# Fitting a minibinder to bacterial NADH dehydrogenase

The starting design is a 65-residue minibinder with four strands and a helix. Its first strand pairs with a strand of the target, a bacterial NADH dehydrogenase, while hydrophobic side chains from its sheet and helix cover a neighboring target helix.

Target sequence: MFKGKNVAVIGGGNSGVEAAIDLAGLANQVTLLQASDKLTADEILQSRVYSKKNITVITNAKTTEIIGDDTVQGLTYLDCLQNEQKKLDVDGIFIQIGLLPNTEWLKGTLDLNTFGEIIVDKYGATNIPGVFAAGDCTDSPYKQIIISMGAGANAALSAFDYLIRN

Starting binder: PPKVLIIFGFRRGRSSVLLLIFLEREDDDTFKVITIQREGGNIRTRRSTVKTPEEFVLEVLRPVL

Predicted structure:
């Protein structure tokens, strides 16, 4: 449950803005991060998100890292106007990755296909050593739960093998 | 020591589920797991320790499914 929690939403398209609006009814504070200078969501959704007192929208903020040492503590982002790394302390992070994902924060980090899906090999490996992906957020040709479960197991086993070897 | 991120997305009924799983070796025999799960508007964070990949599948992945 996120009642009384501070949360971040990464991505300012329709899905991200809808998530932020929904979360504003449950969370203490919602921070919506958008890499570009404007939200890309429909104007009606933008009007609704800006009307919420507990939603803070930060534009020109390119998410660079999720801070997850022993616990989830937050994220870092590049303030593209000041060219400055900044840290946001939150209890939870929402990333809109899926069939029609908001993957803007992943551009320049992970290889994506033309549909915005994470490109993986048969082991679930992405273009970044130590980062694996599986399921509907990837370039899997079929979006089905049993296929996602199998791909998830492959990615997990590959992740363990990576940790043992390095 | 290296850390690993697993990004796992799937649909369960009408809901989309997204997992961000942070995995790192804790000592010679154990691995620390932090799982951030999004389903609908809810985020849940879980912590666990596993000793083998099989234990990870059974104790971390299987209960989400």
């Amino acid at each position: 449950m996120f009642k009384g929690k501070n949360v971040a939403v990464i991505g300012g398209g329709n899905s991200g803005v809808e998530a932020a609006i929904d979360l504003a009814g449950l969370a203490n504070q919602v921070t919506l991060l958008q890499a570009s200078d404007k939200l890309t969501a429909d104007e009606i959704l933008q009007s609704r998100v800006y009307s919420k007192k507990n939603i803070t929208v930060i534009t020109n903020a390119k998410t660079t890292e999720i801070i997850g040492d022993d616990t989830v503590q937050g994220l870092t982002y590049l303030d593209c106007l000041q060219n400055e790394q900044k840290k946001l302390d939150v209890d939870g992070i929402f990333i809109q990755i899926g069939l029609l994902p908001n993957t803007e924060w992943l551009k320049g980090t992970l290889d994506l296909n033309t549909f915005g899906e994470i490109i993986v090999d048969k082991y679930g490996a992405t273009n970044i050593p130590g980062v694996f992906a599986a399921g509907d957020c990837t370039d899997s040709p079929y979006k089905q739960i049993i296929i996602s479960m199998g791909a998830g197991a492959n990615a997990a086993l590959s992740a363990f093998d990576y940790l043992i070897r390095n | 020591p290296p850390k690993v991120l697993i990004i796992f997305g799937f649909r369960r009924g009408r809901s989309s589920v997204l997992l961000l799983i942070f995995l790192e070796r804790e000592d010679d025999d154990t691995f620390k797991v932090i799982t951030i799960q999004r389903e609908g508007g809810n985020i849940r964070t879980r912590r666990s320790t596993v000793k083998t990949p099989e234990e990870f599948v059974l104790e971390v992945l299987r209960p989400v499914l």

Binder Leu5, Ile7 and Gly9 form backbone hydrogen bonds along the target from Gly130 to Asp136. Nearby, binder Leu23, Phe31, Val50, Pro53 and Phe56 gather around target Phe160.

All structures and binding effects here are computed predictions, and experiments might show something different. Each round makes substitutions in the best design so far, called the reference, and is compared with it.

## The paired strand and its surroundings

What do E24R and V64Q do together? The design ranks higher and becomes the reference. Binder Arg24 only grazes target Leu163, as the glutamate did, while Gln64 makes a faint new contact with target Met149. Binder Phe8 and Phe10 also settle against that methionine. Better coverage of its nonpolar side chain may explain the gain, though neither substitution can claim it alone.

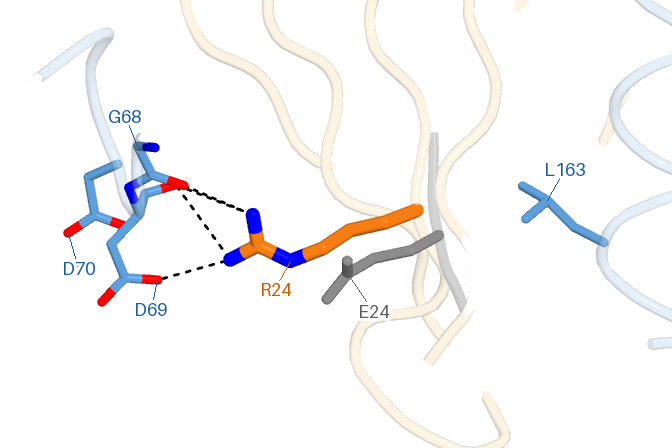
E24R near target Asp69, Asp70 and Leu163, with the old side chain in gray, the new one in orange and target residues in blue. Only one of the repeated predictions is pictured each time, with dashes for its possible hydrogen bonds; some don't hold up in repeat predictions, and the text doesn't count them.

Does R47K matter? The rank is about the same, so the reference stays. Both side chains are positively charged, and neither keeps hold of the target from this spot on the binder's fourth strand.

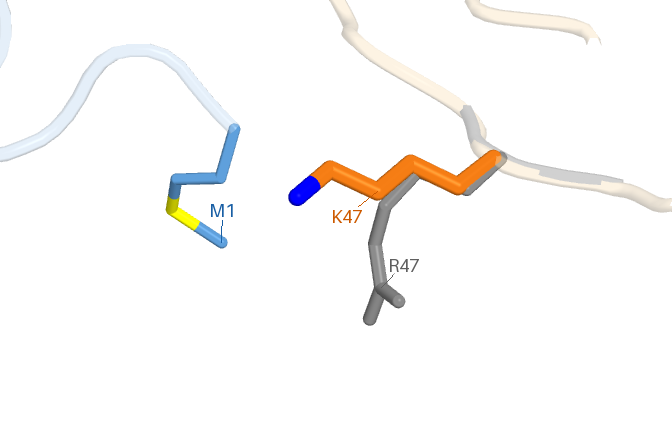
R47K with target Met1, the old binder overlaid on the new pose.

How do L5M, L20K, F22Y and R44E fare? They rank far lower and are dropped. Binder Met5 preserves the leucine's contacts, and positions 22 and 44 remain off the interface. Binder Lys20, however, gives up the leucine's packing against target Ile95, the pose shifts, and binder Ile7 leaves target Ile97. A charge beside this hydrophobic patch is a plausible cause.

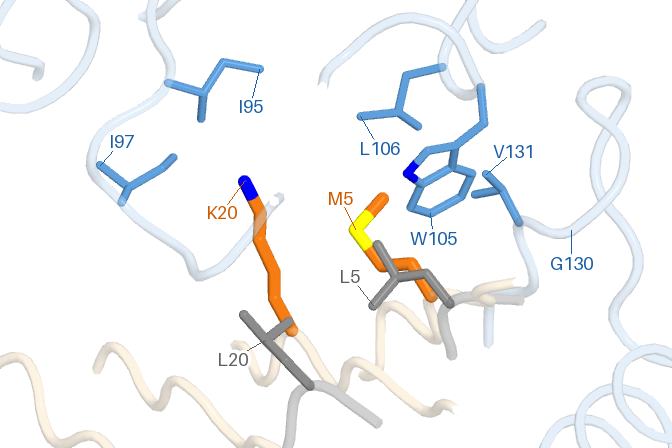
L5M and L20K with target Ile95, Ile97, Gly130 and Val131.

What about I7Y, F10S, F22Y and R24N? This set is predicted to diminish binding sharply. In a shifted pose, binder Tyr7 keeps its backbone bonds but trades target Ile97 for Leu110 and Val131. Binder Ser10 loses the ring's contacts with target Ile145 and Met149, while little changes at binder positions 22 and 24. Extra bulk at 7 and lost nonpolar surface at 10 could both contribute.

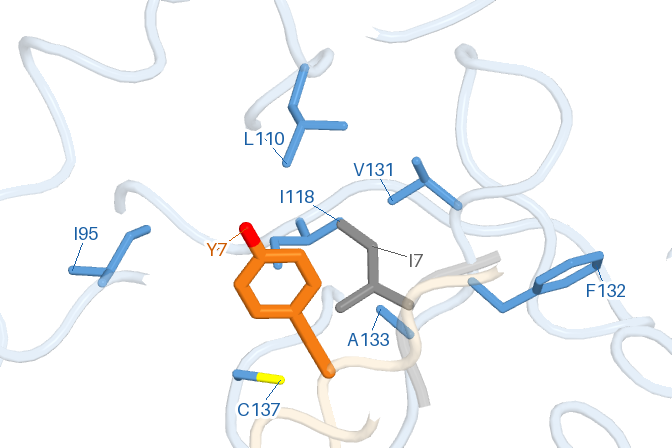
I7Y among target Leu110, Ile118, Val131 and Ala133.

What happens with L5I, I7L, G9E and L23T? The design ranks far lower. No reliable placement emerges, so there are no new contacts to read. In the reference, binder positions 5, 7 and 9 make the strand pairing and Leu23 rests on target Ala159, Phe160 and Leu163, so both regions may be disturbed.

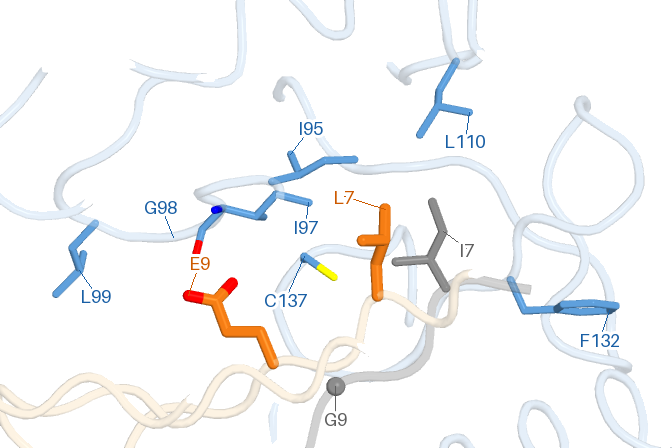
I7L and G9E with target Ile97, Leu99, Phe132 and Cys137.

How does V4A change things? It is predicted to boost binding and is carried forward. Binder Val4 touched target Gly130, Phe132, Ala159, Tyr162 and Leu163, whereas alanine keeps only Leu163. Elsewhere, binder Phe31, Val57 and Leu61 gain target Ile164, Ala153 and Gly152, respectively. The smaller side chain may let the rest of the binder sit more snugly, a reminder that a residue with many neighbors can still be too large.

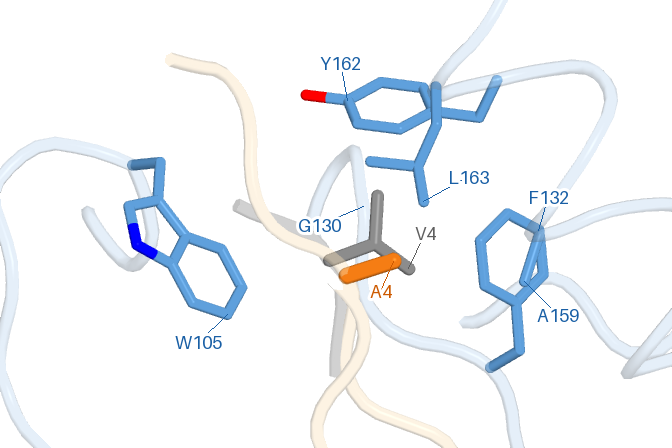
V4A beside target Phe132, Ala159, Tyr162 and Leu163.

## Around target Phe160 and the Asp136 loop

Where do F31K and G41N leave the design? It ranks lower. Binder Lys31 still reaches target Phe160 and Leu163 but loses Ile164, and the pose moves. Binder Asn41 loses the glycine's glancing contact with target Asp22. Lysine probably covers the hydrophobic helix less well than a ring does, although the substitutions are not separated.

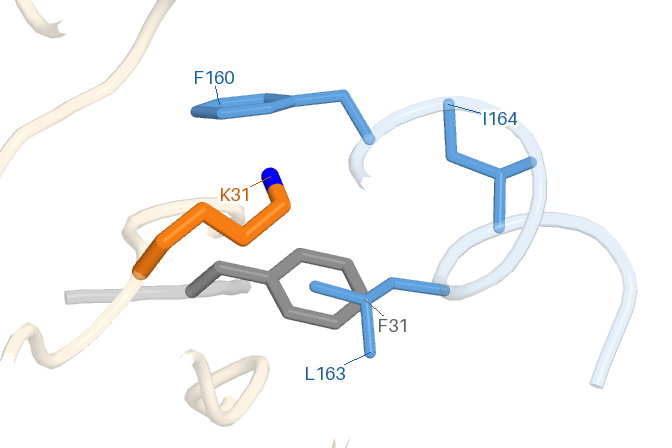
F31K against target Phe160, Leu163 and Ile164.

What comes of G9S, R38E and T52S? Together they rank higher, giving a new reference. Binder Ser9 retains the backbone pairing, adds hydrogen bonds to the backbone of target Asp136 and Cys137, and nestles against the cysteine. A small hydroxyl suits such exposed peptide groups and may drive the gain. The improvement comes even as binder Glu38 loses the arginine's salt bridges to target Glu18 and Asp22 and its packing with Ala19 and Phe94. Binder position 52 still just skims target Phe160.

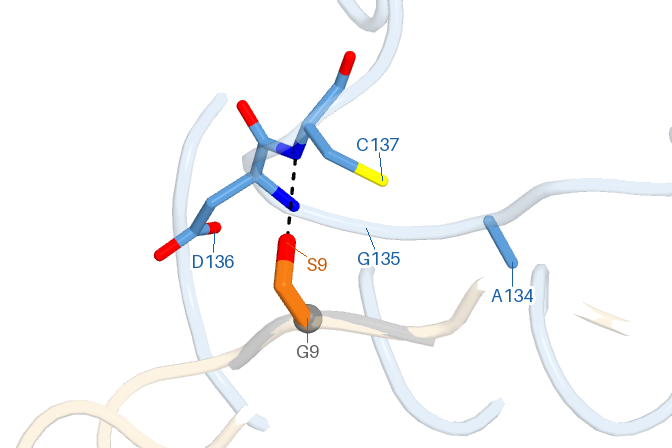
G9S beside target Ala134 through Cys137, the old binder overlaid on the new pose.

Does N42R make a difference? The design ranks about level and is not kept. The pose shifts, but neither side chain at binder position 42 steadily engages the target.

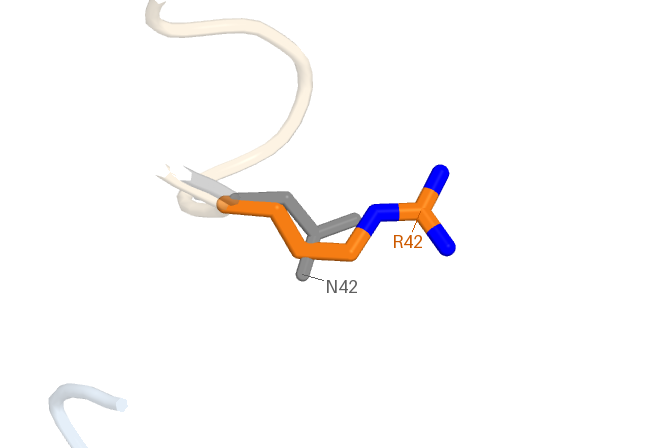
N42R, the old binder overlaid on the new pose, with no target residue close enough to draw.

How do I6F, L23I, F31Q and P53S play out? They are predicted to diminish binding greatly. Binder Phe6 touches more of the target than isoleucine did, but the pose shifts and the cluster around target Phe160 thins, with binder positions 23 and 50 leaving that ring. Binder Gln31 loses target Leu163 and Ile164, and binder Ser53 loses target Leu157. Crowding at position 6 and polar replacements along the hydrophobic face are both plausible causes.

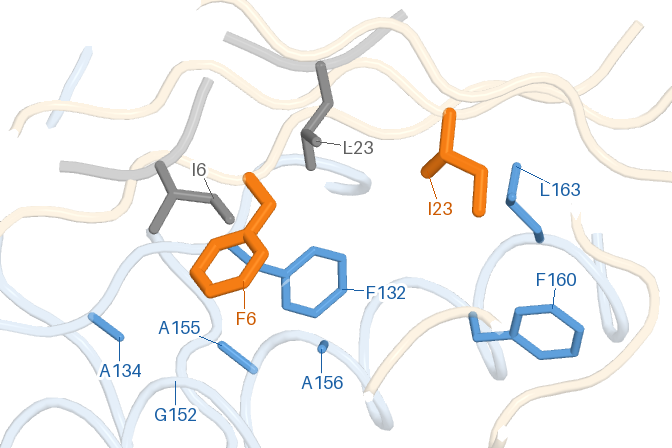
I6F and L23I with target Phe132, Ala156, Phe160 and Leu163.

What does S9D do? It ranks lower, so serine stays. Binder Asp9 makes the same hydrogen bonds and also presses against target Asp136, while the pose moves and binder Leu61 loses target Ala153. Repulsion between the neighboring carboxylates is a likely cost.

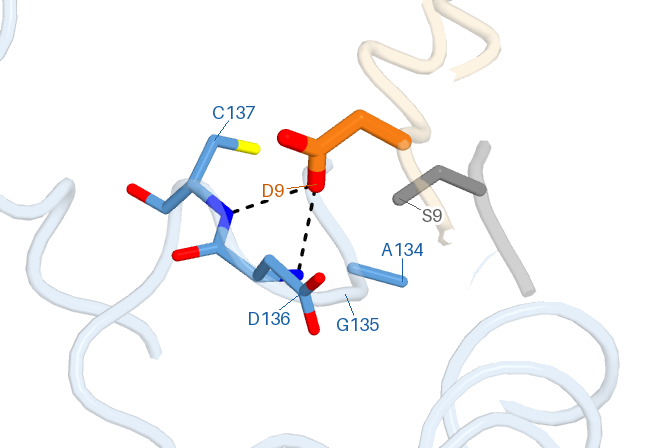
S9D next to target Asp136 and Cys137.

How does F10W compare? It is predicted to diminish binding. Binder Trp10 meets target Ile145 and Met149 just as phenylalanine did, but the binder shifts, and its Pro53, Leu61 and Leu65 lose target Leu157, Ala153 and Ile145, respectively. Making room for the larger ring seems to cost packing elsewhere.

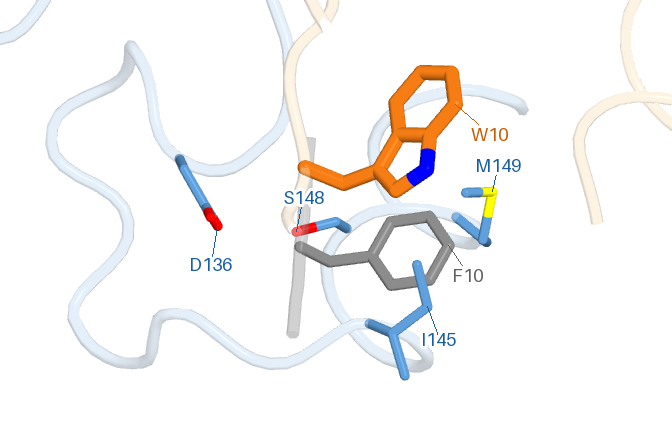
F10W with target Ile145, Ser148 and Met149.

What follows from I6M, I7L, R25W and I43S? The result ranks far lower. Binder Met6 exchanges target Ala159 for Gly152, and binder Leu7 keeps its backbone bonds but loses target Ile118 and Ala133. Binder position 25 remains marginal and 43 remains out of contact. Isoleucine branches close to the backbone and favors strands, so replacing it at 6 and 7 may harm both shape and packing.

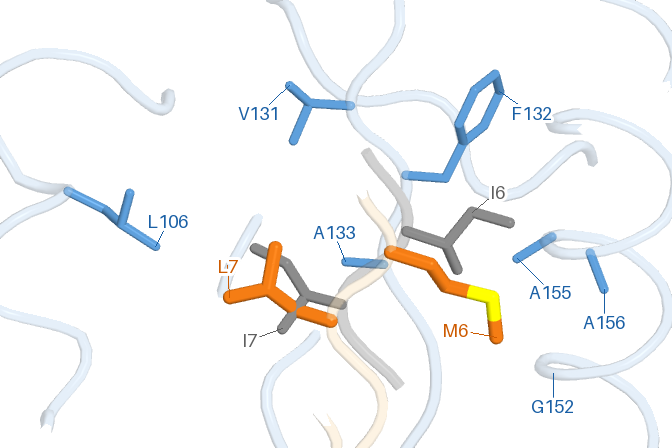
I7L and I6M with target Phe132, Ala133, Gly152 and Ala156.

## The binder's helix and the wider sheet

What is the effect of I43V, T45V, S48F and V57I? They are predicted to boost binding, and all enter the reference. Binder Val43 now meets target Phe94 and Ile95, and binder Ile57 reaches target Ala153 and Leu157, where neither predecessor held a contact. Binder positions 45 and 48 stay off the target. The wider hydrophobic footprint probably helps, though the credit cannot be divided.

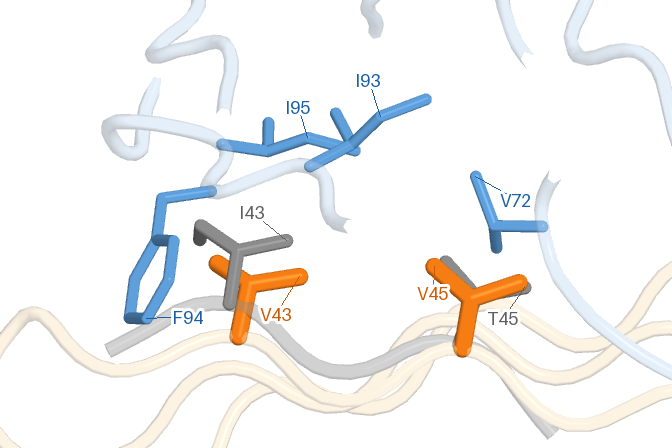
I43V and T45V near target Ile93, Phe94 and Ile95, the old binder overlaid on the new pose.

Do E38H, G41N and L61I move the ranking? It holds about steady, and the reference stands. Binder His38 gains a hydrogen bond to target Gln96, binder Ile61 swaps target Ala153 for Met149, and position 41 stays clear. Binder Ile6 and Phe10 lose target Phe132 and Ile145, respectively, so gains and losses may cancel.

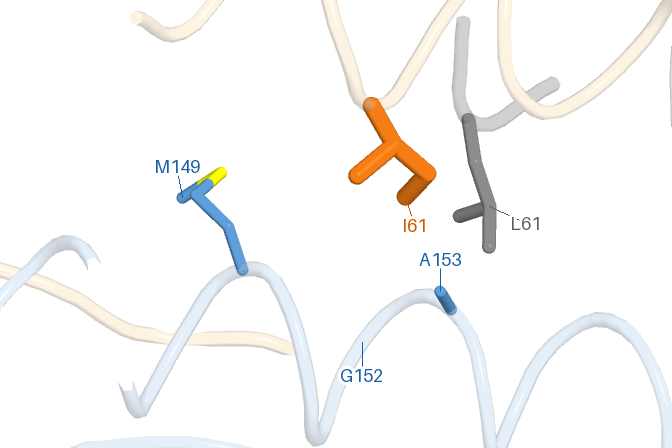
L61I beside target Met149, Gly152 and Ala153.

What does K3R bring? Predicted binding is essentially unchanged, so lysine remains. Binder Arg3 lies against target Trp105, whereas lysine only brushed the target. Packing lost by binder Arg12 and Leu61 may offset the new contact.

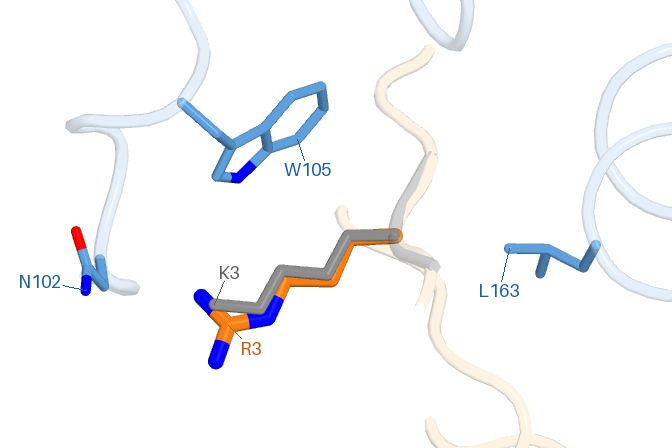
K3R with target Asn102, Trp105 and Leu163, the old binder overlaid on the new pose.

How does the design respond to I7A and F31A? It ranks lower. Binder Ala7 keeps the strand pairing but no longer reaches target Ile118 or Ala133. Binder Ala31 retains target Phe160 while losing Leu163 and Ile164. Either loss of hydrophobic coverage could account for the drop.

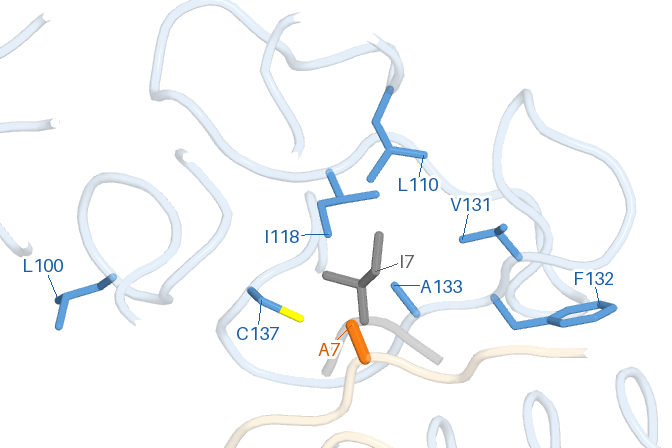
I7A among target Ile118, Val131, Phe132 and Ala133.

Does K32R alter the picture? The design ranks about the same and is set aside. Binder position 32 keeps its positive charge and has no lasting target contact in either form.

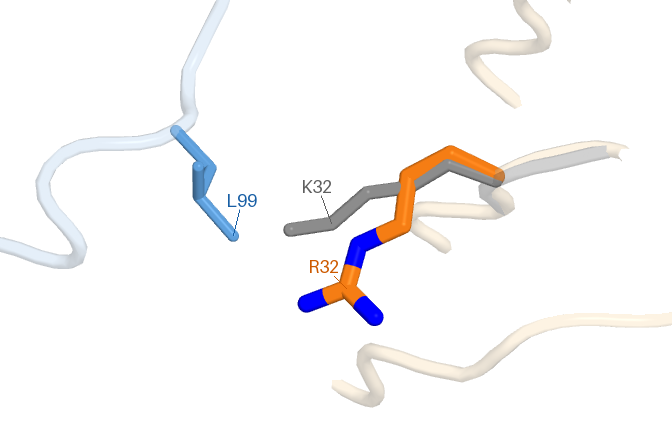
K32R with target Leu99, the old binder overlaid on the new pose.

What about R47Q? Predicted binding is much the same, and the reference is retained. The pose shifts, but glutamine at binder position 47 stays off the target, like arginine and lysine before it.

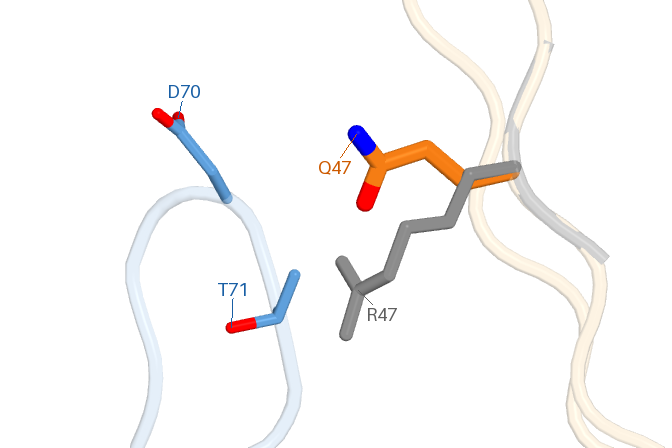
R47Q with target Asp70 and Thr71, the old binder overlaid on the new pose.

## The whole interface

The best design is the reference formed in round 14, which carries V4A, G9S, E24R, R38E, I43V, T45V, S48F, T52S, V57I and V64Q. It ranks far higher than the start, and its interface is predicted with confidence.

Final binder: PPKALIIFSFRRGRSSVLLLIFLRREDDDTFKVITIQEEGGNVRVRRFTVKSPEEFILEVLRPQL

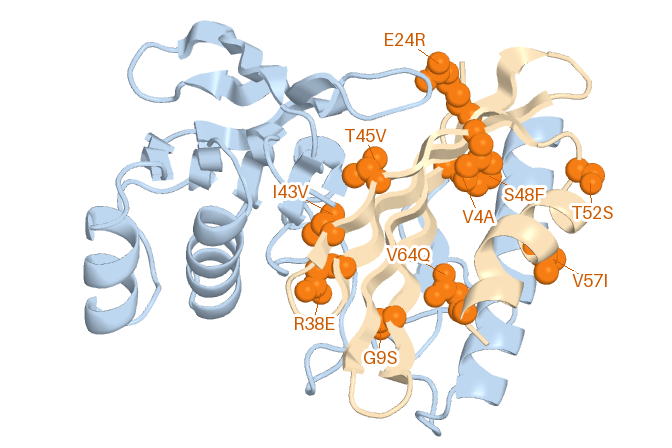
The final complex, with the target in pale blue, the binder in pale orange and side chains that differ from the start as orange spheres.

The predictions favor a binder strand paired with target Gly130 through Asp136 and carrying carefully sized side chains. Single substitutions give the clearest preferences: alanine over valine at binder position 4, serine over aspartate at 9, and phenylalanine over tryptophan at 10. Isoleucine also appears preferred at 6 and 7, although every alternative comes with other substitutions.

They also favor broad hydrophobic coverage of the target helix. Binder Leu23, Phe31, Val50, Pro53 and Phe56 surround target Phe160, and binder Ile57 and Leu61 extend that surface toward target Ala153. Binder Val43 adds a separate patch at target Phe94 and Ile95. The swaps tried at binder positions 3, 32, 42 and 47 change little, and the salt bridges from 38 appear dispensable.

On the binder, the predictions argue against an acidic residue at 9, extra bulk at 6, 7 or 10, and tiny or polar replacements for Ile7, Phe10 and Phe31, with the caution that much of this evidence comes from combined substitutions.